# Mutating a minibinder against a Tse2 toxin domain

The target is a Tse2 ADP-ribosyltransferase toxin domain-containing protein from Microbulbifer.

Target sequence: MILETTLTRHEAMSKFREQHRIAKPVVYLKQLDKRMIYRMGKNDTTRITRLRHHEDSRPMKSVNKRTGIETSKRNEIITFKENDELYVLEKSGGVSLFDAMSPKLKMGKNDCWYYVPKNVVIPEGILIAKDVEPDAHGHFHYAFQPAYSMKLSEFTDKLSEIGTQMRKV

Starting binder sequence: MDEDLSIDELYRRVREVKRRAIREAKRRAAASGASREETASLALDLLRENAADLAERMARQGVELQIDGKELPLD

Predicted complex (target, then binder):
């Protein structure tokens, strides 16, 4: 099954187009637009920008141990293999943030809110994708995305540079 | 006269162009009998076309507008 195998570059591009079939205007920034943005995550600063993904592109699945109900989430990025190297596809997915701390999000015991300072230094090769329209709660979605296809290790290192600048609320 | 627009004003203009593109696509669809899918595709084409000058202005201010996809939501 194609979701159970590592993608070629062309397959990754096809997956990207299918995932983004419904158009949504996005603005790409190299610096924040003078707003703080927030992400909830584990109480472990080294993990706040860690991506959820599988190398073979299979969905991220979890099962509620109490109810037995299975949930499935997309990988946060699209990857492909070329010359035995794993790459992240240009402008695919990324680390999600919002311009507000939603009170509707449930915090587990080991979760906390982090913010990105307005004057964060964004590494070369990272773009900030911002939705032009707010969500149903009036909050704007942002994502740190790769500006060009690069090795996955390079992208995760750059995300870690951003993570070191994020602070707990 | 207006050298640069604020980032918020650029975003507002993109949303305005989008709304106008949807309205025009619906008007043409009513006249031609186009399907909802055809209308959504036309709306996207109109958005890209009508946002071209705004996209150039945004690029000069260091802001890249991207509109991927095949269908624009009509609602």
């Amino acid at each position: 099954m194609i979701l159970e195998t590592t993608l070629t570059r062309h397959e990754a591009m096809s997956k990207f187009r299918e995932q983004h079939r419904i158009a949504k205007p996005v603005v790409y920034l190299k610096q924040l637009d003078k707003r703080m943005i927030y992400r909830m995550g584990k109480n472990d600063t080294t993990r706040i920008t860690r991506l959820r993904h599988h190398e073979d592109s299979r969905p991220m699945k979890s099962v509620n141990k109490r109810t037995g109900i299975e949930t499935s989430k997309r990988n946060e990025i699209i990857t492909f293999k070329e010359n035995d190297e794993l790459y992240v596809l240009e402008k695919s997915g990324g680390v999600s943030l919002f311009d507000a701390m939603s009170p509707k999000l449930k915090m587990g015991k080991n979760d906390c809110w982090y913010y990105v300072p307005k004057n964060v230094v964004i590494p070369e090769g990272i773009l900030i994708a911002k939705d032009v329209e707010p969500d149903a709660h009036g909050h704007f979605h942002y994502a740190f995305q790769p500006a060009y296809s690069m090795k996955l290790s390079e992208f995760t290192d750059k995300l870690s540079e951003i993570g070191t600048q994020m602070r707990k609320v | 006269m207006d050298e640069d627009l604020s980032i918020d004003e650029l975003y507002r203009r993109v949303r305005e162009v989008k709304r106008r593109a949807i309205r025009e696509a619906k008007r043409r669809a009513a006249a031609s009998g186009a399907s909802r899918e055809e209308t959504a595709s036309l709306a996207l084409d109109l958005l890209r076309e009508n946002a071209a000058d705004l996209a150039e202005r945004m690029a000069r201010q260091g802001v890249e507008l991207q509109i991927d996809g095949k269908e624009l939501p009509l609602d």

All structures here are computed, and each mutation's effect is inferred from the modelled interface rather than measured.

Step 1. Together, the binder mutations p.Val14Ala, p.Leu44Phe and p.Leu65Trp are predicted to be damaging. In the parent sequence, Val14 rests against target Val132, Leu44 against target Ala23, and Leu65 lies near target Pro25, Val26, Val27 and Val132. The mutant cannot be placed reliably, so lost packing and added bulk are both possible causes.

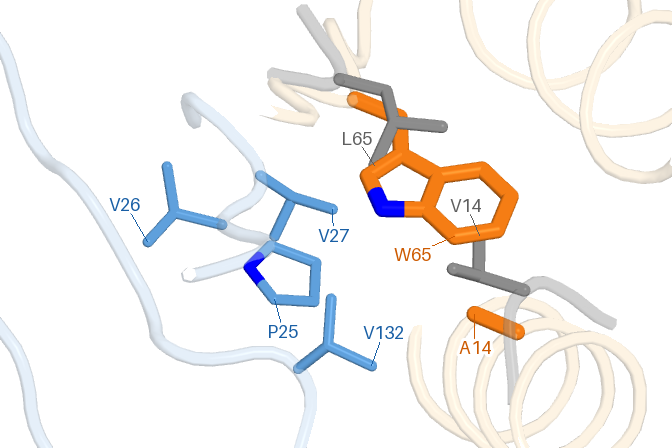
p.Leu65Trp and p.Val14Ala near target Pro25, Val26, Val27 and Val132, with old side chains gray, new ones orange and target residues blue. Dashes in these pictures mark polar contacts in a single prediction; the discussion ignores those that don't recur across predictions.

Step 2. With p.Leu47Lys and p.Val63Ala, computed binding goes down sharply. Binder Leu47 grazes target Pro25, while Val63 covers target Val27 and Leu29. No dependable binding mode emerges; adding charge and trimming a hydrophobic side chain may both suit this nonpolar surface poorly.

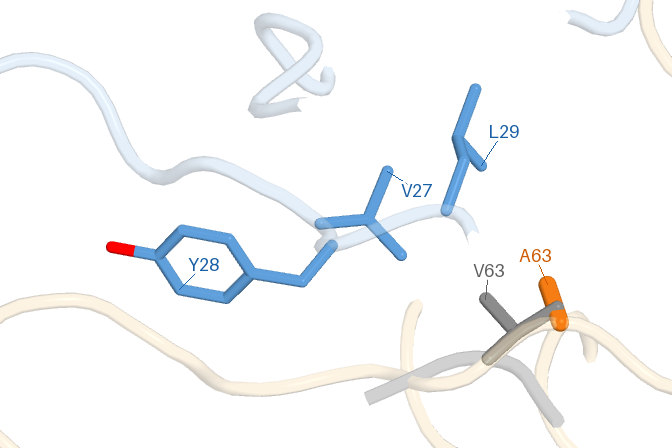
p.Val63Ala beside target Val27, Tyr28 and Leu29.

Step 3. The combination p.Val63Thr, p.Ile67Asn and p.Gly69Thr is expected to reduce affinity greatly. Polar groups replace binder Val63 and Ile67, which cover target Val27, Leu29 and Pro25, and loop residue 69 gains a side chain. Burying unpaired polar groups is costly, but the mutant's placement is too uncertain to confirm that explanation.

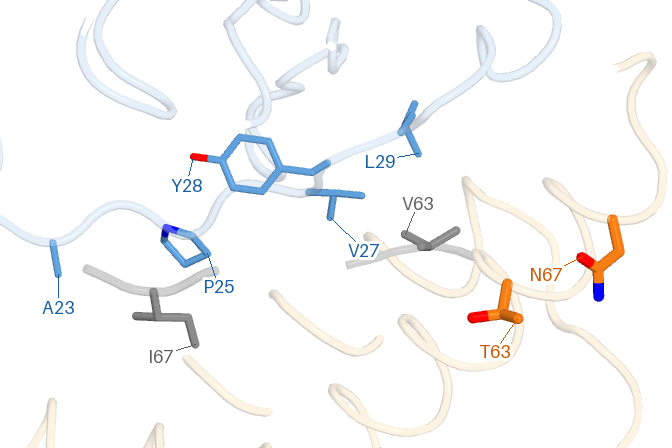
p.Val63Thr and p.Ile67Asn, overlaid on the parent's pose, near target Pro25, Val27 and Leu29.

Step 4. Alone, p.Leu65Trp makes the design far less likely to bind, by the model. Leucine on this binder strand only brushes target Pro25, Val26, Val27 and Val132. Tryptophan yields no reliable complex, suggesting that its double ring is too large for the space.

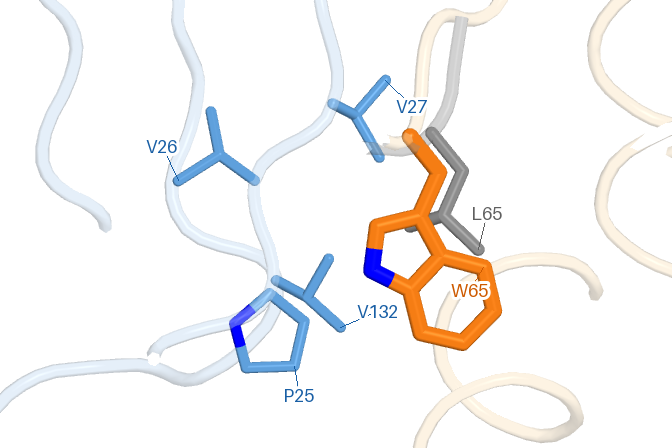
p.Leu65Trp, overlaid on the parent's pose, beside target Pro25, Val26, Val27 and Val132.

Step 5. Computed binding goes down with p.Glu64Gly and p.Glu71Gln. Binder residue 64 keeps its backbone hydrogen bond to target Tyr28 but loses its packing there and its salt bridge to target Lys91. At 71, the salt bridge to target Arg21 becomes a hydrogen bond. Several contacts from the binder's first helix also vanish, so the cause is hard to locate.

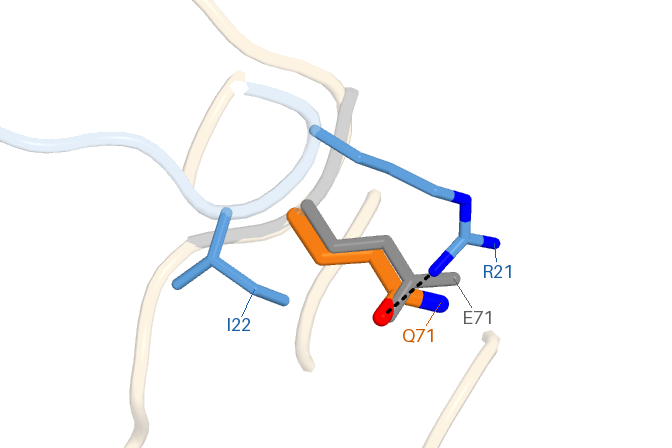
p.Glu71Gln beside target Arg21 and Ile22.

Step 6. Introducing p.Asn50Tyr, p.Glu71Arg and p.Leu72Val is predicted to be severely damaging. Binder Asn50 has no consistent target contact, Leu72 skims target Ala23, and Glu71 pairs with target Arg21. The mutations remove that charge pair, but without a trustworthy mutant structure, none can be singled out.

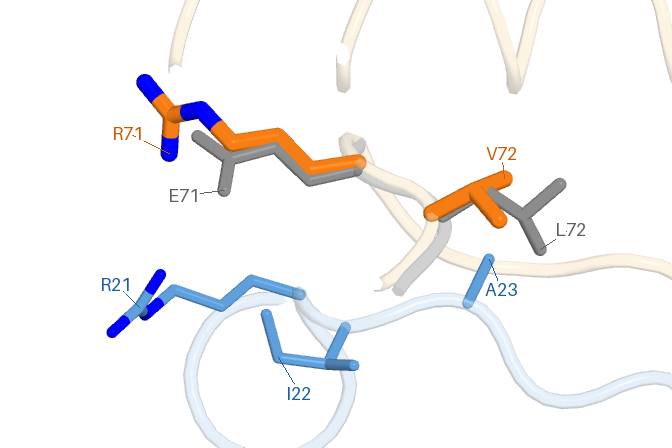
p.Glu71Arg and p.Leu72Val near target Arg21, Ile22 and Ala23.

Step 7. A steep fall in affinity is expected from p.Tyr11Trp, p.Leu47Gly and p.Lys70Phe. Binder Tyr11 lies against target Val27 and Lys130 and hydrogen-bonds to target Asp33, while Lys70 makes a backbone bond to target Arg21. The new complex is uncertain. Tryptophan may crowd the site, or glycine may destabilize the binder's second helix.

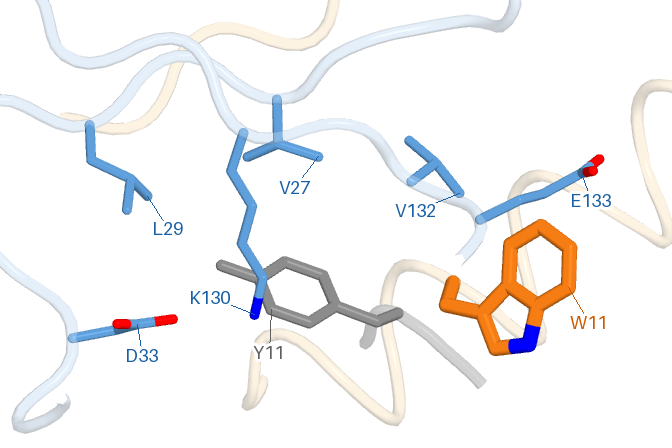
p.Tyr11Trp among target Val27, Asp33, Lys130 and Val132.

Step 8. The single mutation p.Pro73Asp is predicted to be advantageous and enters the parent sequence. Proline in this binder loop leans on target Ile22, whereas aspartate hardly reaches it, and the salt bridge from binder Glu64 to target Lys91 disappears. These contacts do not explain the gain.

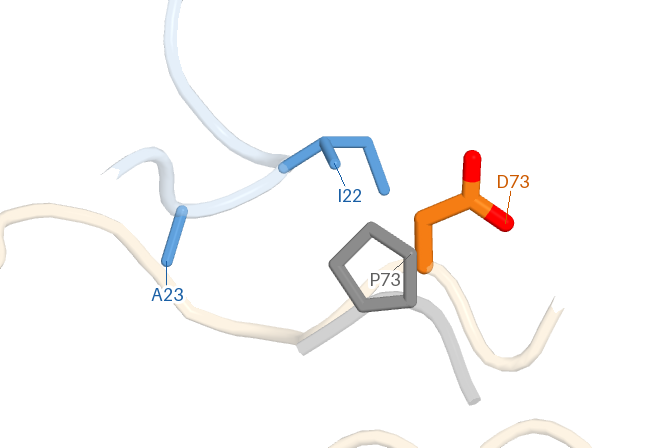
p.Pro73Asp beside target Ile22 and Ala23.

Step 9. The model finds p.Ile67Val tolerated, with computed binding essentially unchanged. Both branched hydrophobic side chains sit against target Pro25, so isoleucine's extra carbon seems dispensable. The parent sequence keeps Ile67.

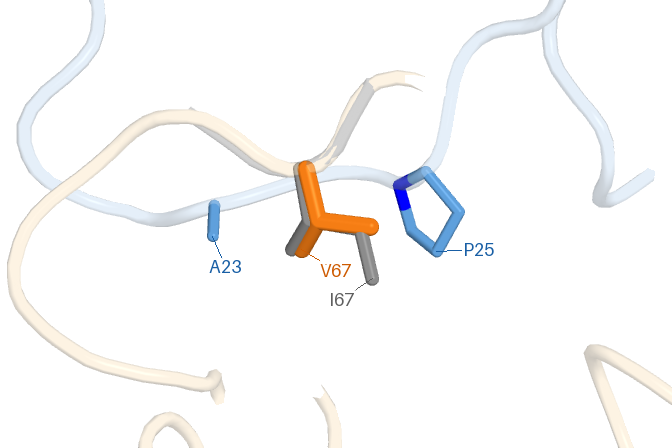
p.Ile67Val beside target Ala23 and Pro25.

Step 10. After p.Asp68Glu and p.Leu72Arg, the design is much less likely to bind, by the model. Binder Asp68 lightly touches target His20, Ala23 and Lys24, and Leu72 brushes target Ile22 and Ala23. No reliable complex is found. Such slight contacts explain little, though either residue might help shape the binder's loop.

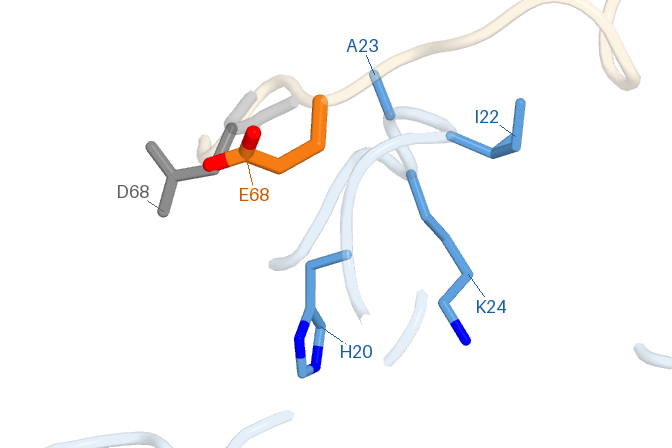
p.Asp68Glu, overlaid on the parent's pose, near target His20, Ala23 and Lys24.

Step 11. Pairing p.Leu47Tyr with p.Leu65Phe is expected to enhance affinity, and both join the parent sequence. Binder Phe65 nestles against target Pro25, Val27 and Val132, which leucine only grazes, and Tyr47 just reaches target Pro25 and Glu133. The binder's first helix gains packing through Ile7 and Leu10, while Tyr11 leaves target Val27 and Lys130. A single ring at 65 plausibly fills a space too tight for tryptophan, although Tyr47 may share the credit.

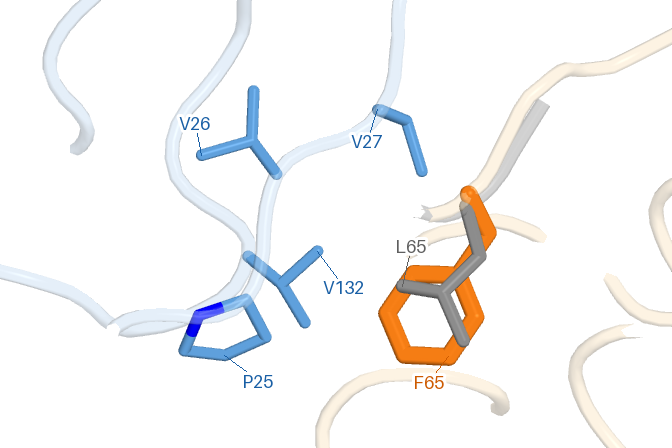
p.Leu65Phe beside target Pro25, Val26, Val27 and Val132.

Step 12. On its own, p.Gly69Leu is predicted to be highly damaging. Binder Gly69 lies close to target residues His20 through Ala23, and the leucine variant has no dependable placement. The loop probably needs glycine's small size or backbone freedom, which would also fit the threonine result in step 3.

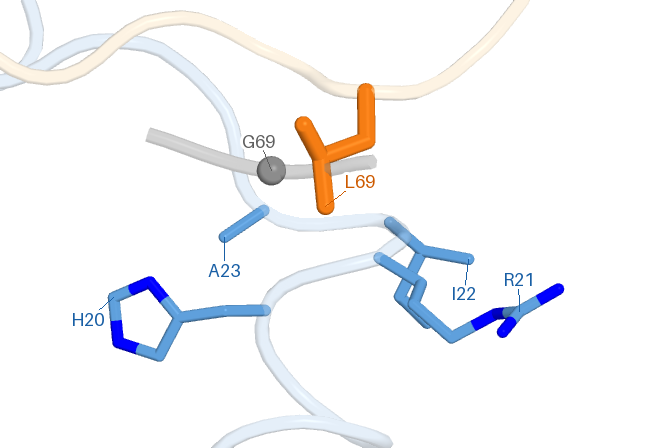
p.Gly69Leu beside target His20, Arg21, Ile22 and Ala23.

Step 13. With p.Leu44Phe, p.Phe65Tyr and p.Asp73Glu, computed binding goes down. All three positions keep their target neighbors, but binder Ile7 and Ile67 lose their packing on target Leu29 and Pro25, and binder Asp8 loses its salt bridge to target Arg35. Tyrosine's hydroxyl may be unwelcome among nonpolar residues, though it is not tested separately.

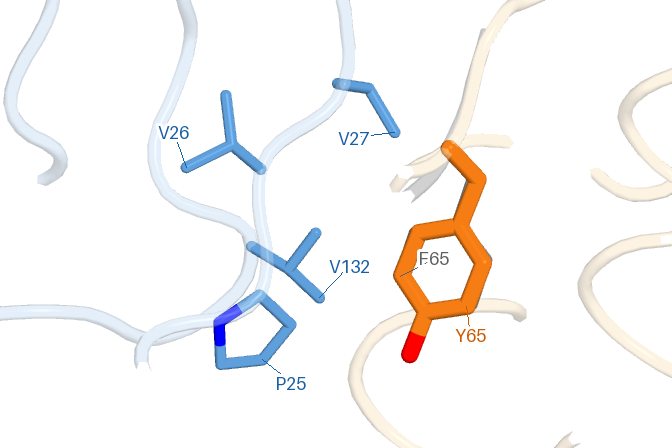
p.Phe65Tyr beside target Pro25, Val26, Val27 and Val132.

Step 14. The set p.Tyr11Leu, p.Lys70Asp and p.Glu71Arg raises computed binding and is carried into the parent sequence. Binder Leu11 retains tyrosine's contacts with target Val132 and Phe140, trading those with target Glu133 and Pro134 for Val27 and Lys130. Asp70 takes over the salt bridge to target Arg21, perhaps offsetting the like charge of binder Arg71, which keeps its backbone bonds. Binder Asp8 switches from target Arg35 to Lys34 and Lys130. Individual contributions remain unresolved.

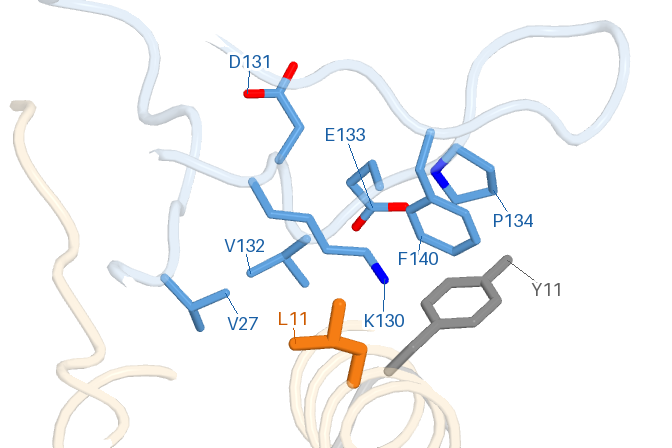
p.Tyr11Leu among target Val27, Lys130, Val132 and Phe140.

Step 15. Affinity is expected to drop heavily with p.Leu11Ala and p.Asp70Gly. Binder Ala11 reaches only target Val132, leaving target Val27, Lys130 and Phe140 behind. Gly70 makes backbone bonds to target His20 and Arg21 but cannot form the salt bridge. New backbone bonding apparently does not repay the lost side chains.

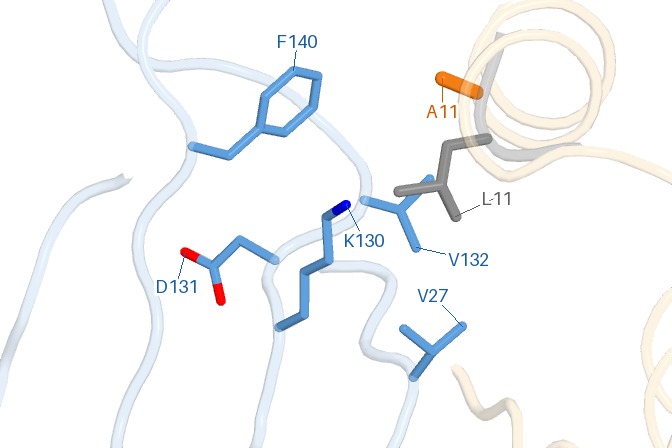
p.Leu11Ala near target Val27, Lys130, Val132 and Phe140.

Step 16. Combining p.Asp68Pro and p.Gly69Leu is predicted to be very damaging. Both positions go from light contact to packing, Pro68 on target Ala23 and Pro25, and Leu69 on target Arg17. However, binder Ile67 leaves target Pro25, and binder Arg71 loses its backbone bond to target Ala23. This suggests a distorted loop, consistent with step 12.

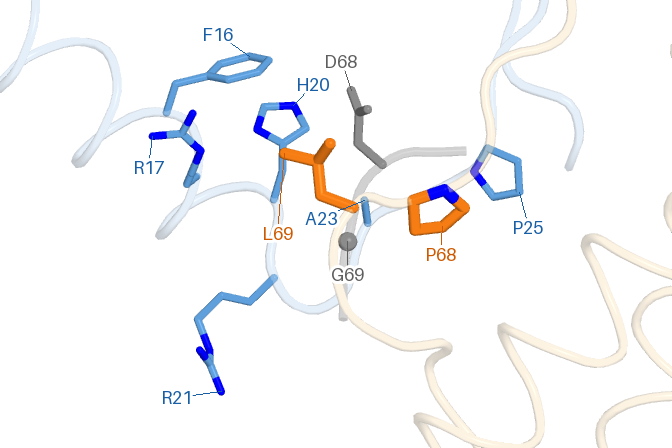
p.Asp68Pro and p.Gly69Leu near target Arg17, His20, Ala23 and Pro25.

The best design comes from step 14 and carries p.Tyr11Leu, p.Leu47Tyr, p.Leu65Phe, p.Lys70Asp, p.Glu71Arg and p.Pro73Asp. Its interface is modelled with confidence, and it is predicted to be far more likely to bind than the starting design.

Final binder sequence: MDEDLSIDELLRRVREVKRRAIREAKRRAAASGASREETASLALDLYRENAADLAERMARQGVEFQIDGDRLDLD

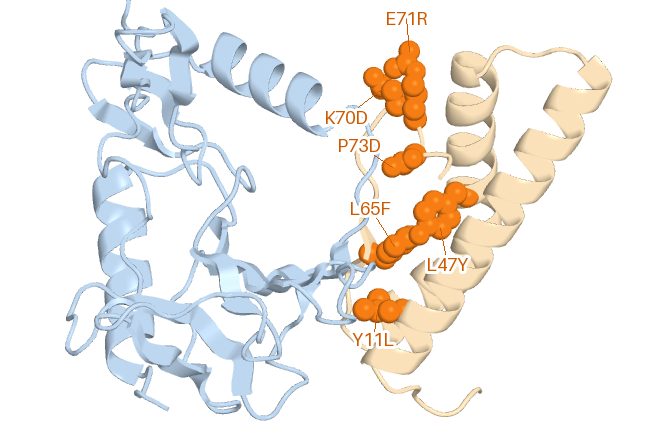
The final complex, with the target pale blue, the binder pale orange and side chains that differ from the start as orange spheres.

Against this target, the predictions favor hydrophobic cover for its Pro25, Val27, Leu29 and Val132. The binder supplies this through Phe65, Tyr47 and aliphatic residues at 7, 11, 14, 63 and 67, where valine serves as well as isoleucine. Binder residues 64 and 66 pair their backbones with target Tyr28 and Val26, while 70 and 71 bond to the backbone at target Arg21 and Ala23.

Around that core, the favored design places binder Asp70 by target Arg21, Asp8 by target Lys34 and Lys130, and Arg15 and Lys18 by target Glu133. Aspartate is preferred to proline at binder position 73, for unclear reasons. The clearest changes to avoid are tryptophan at 65 and leucine in place of Gly69. Shrinking 11 to alanine, or making 63 and 67 polar, also looks unfavorable, though that evidence comes only from combined mutations.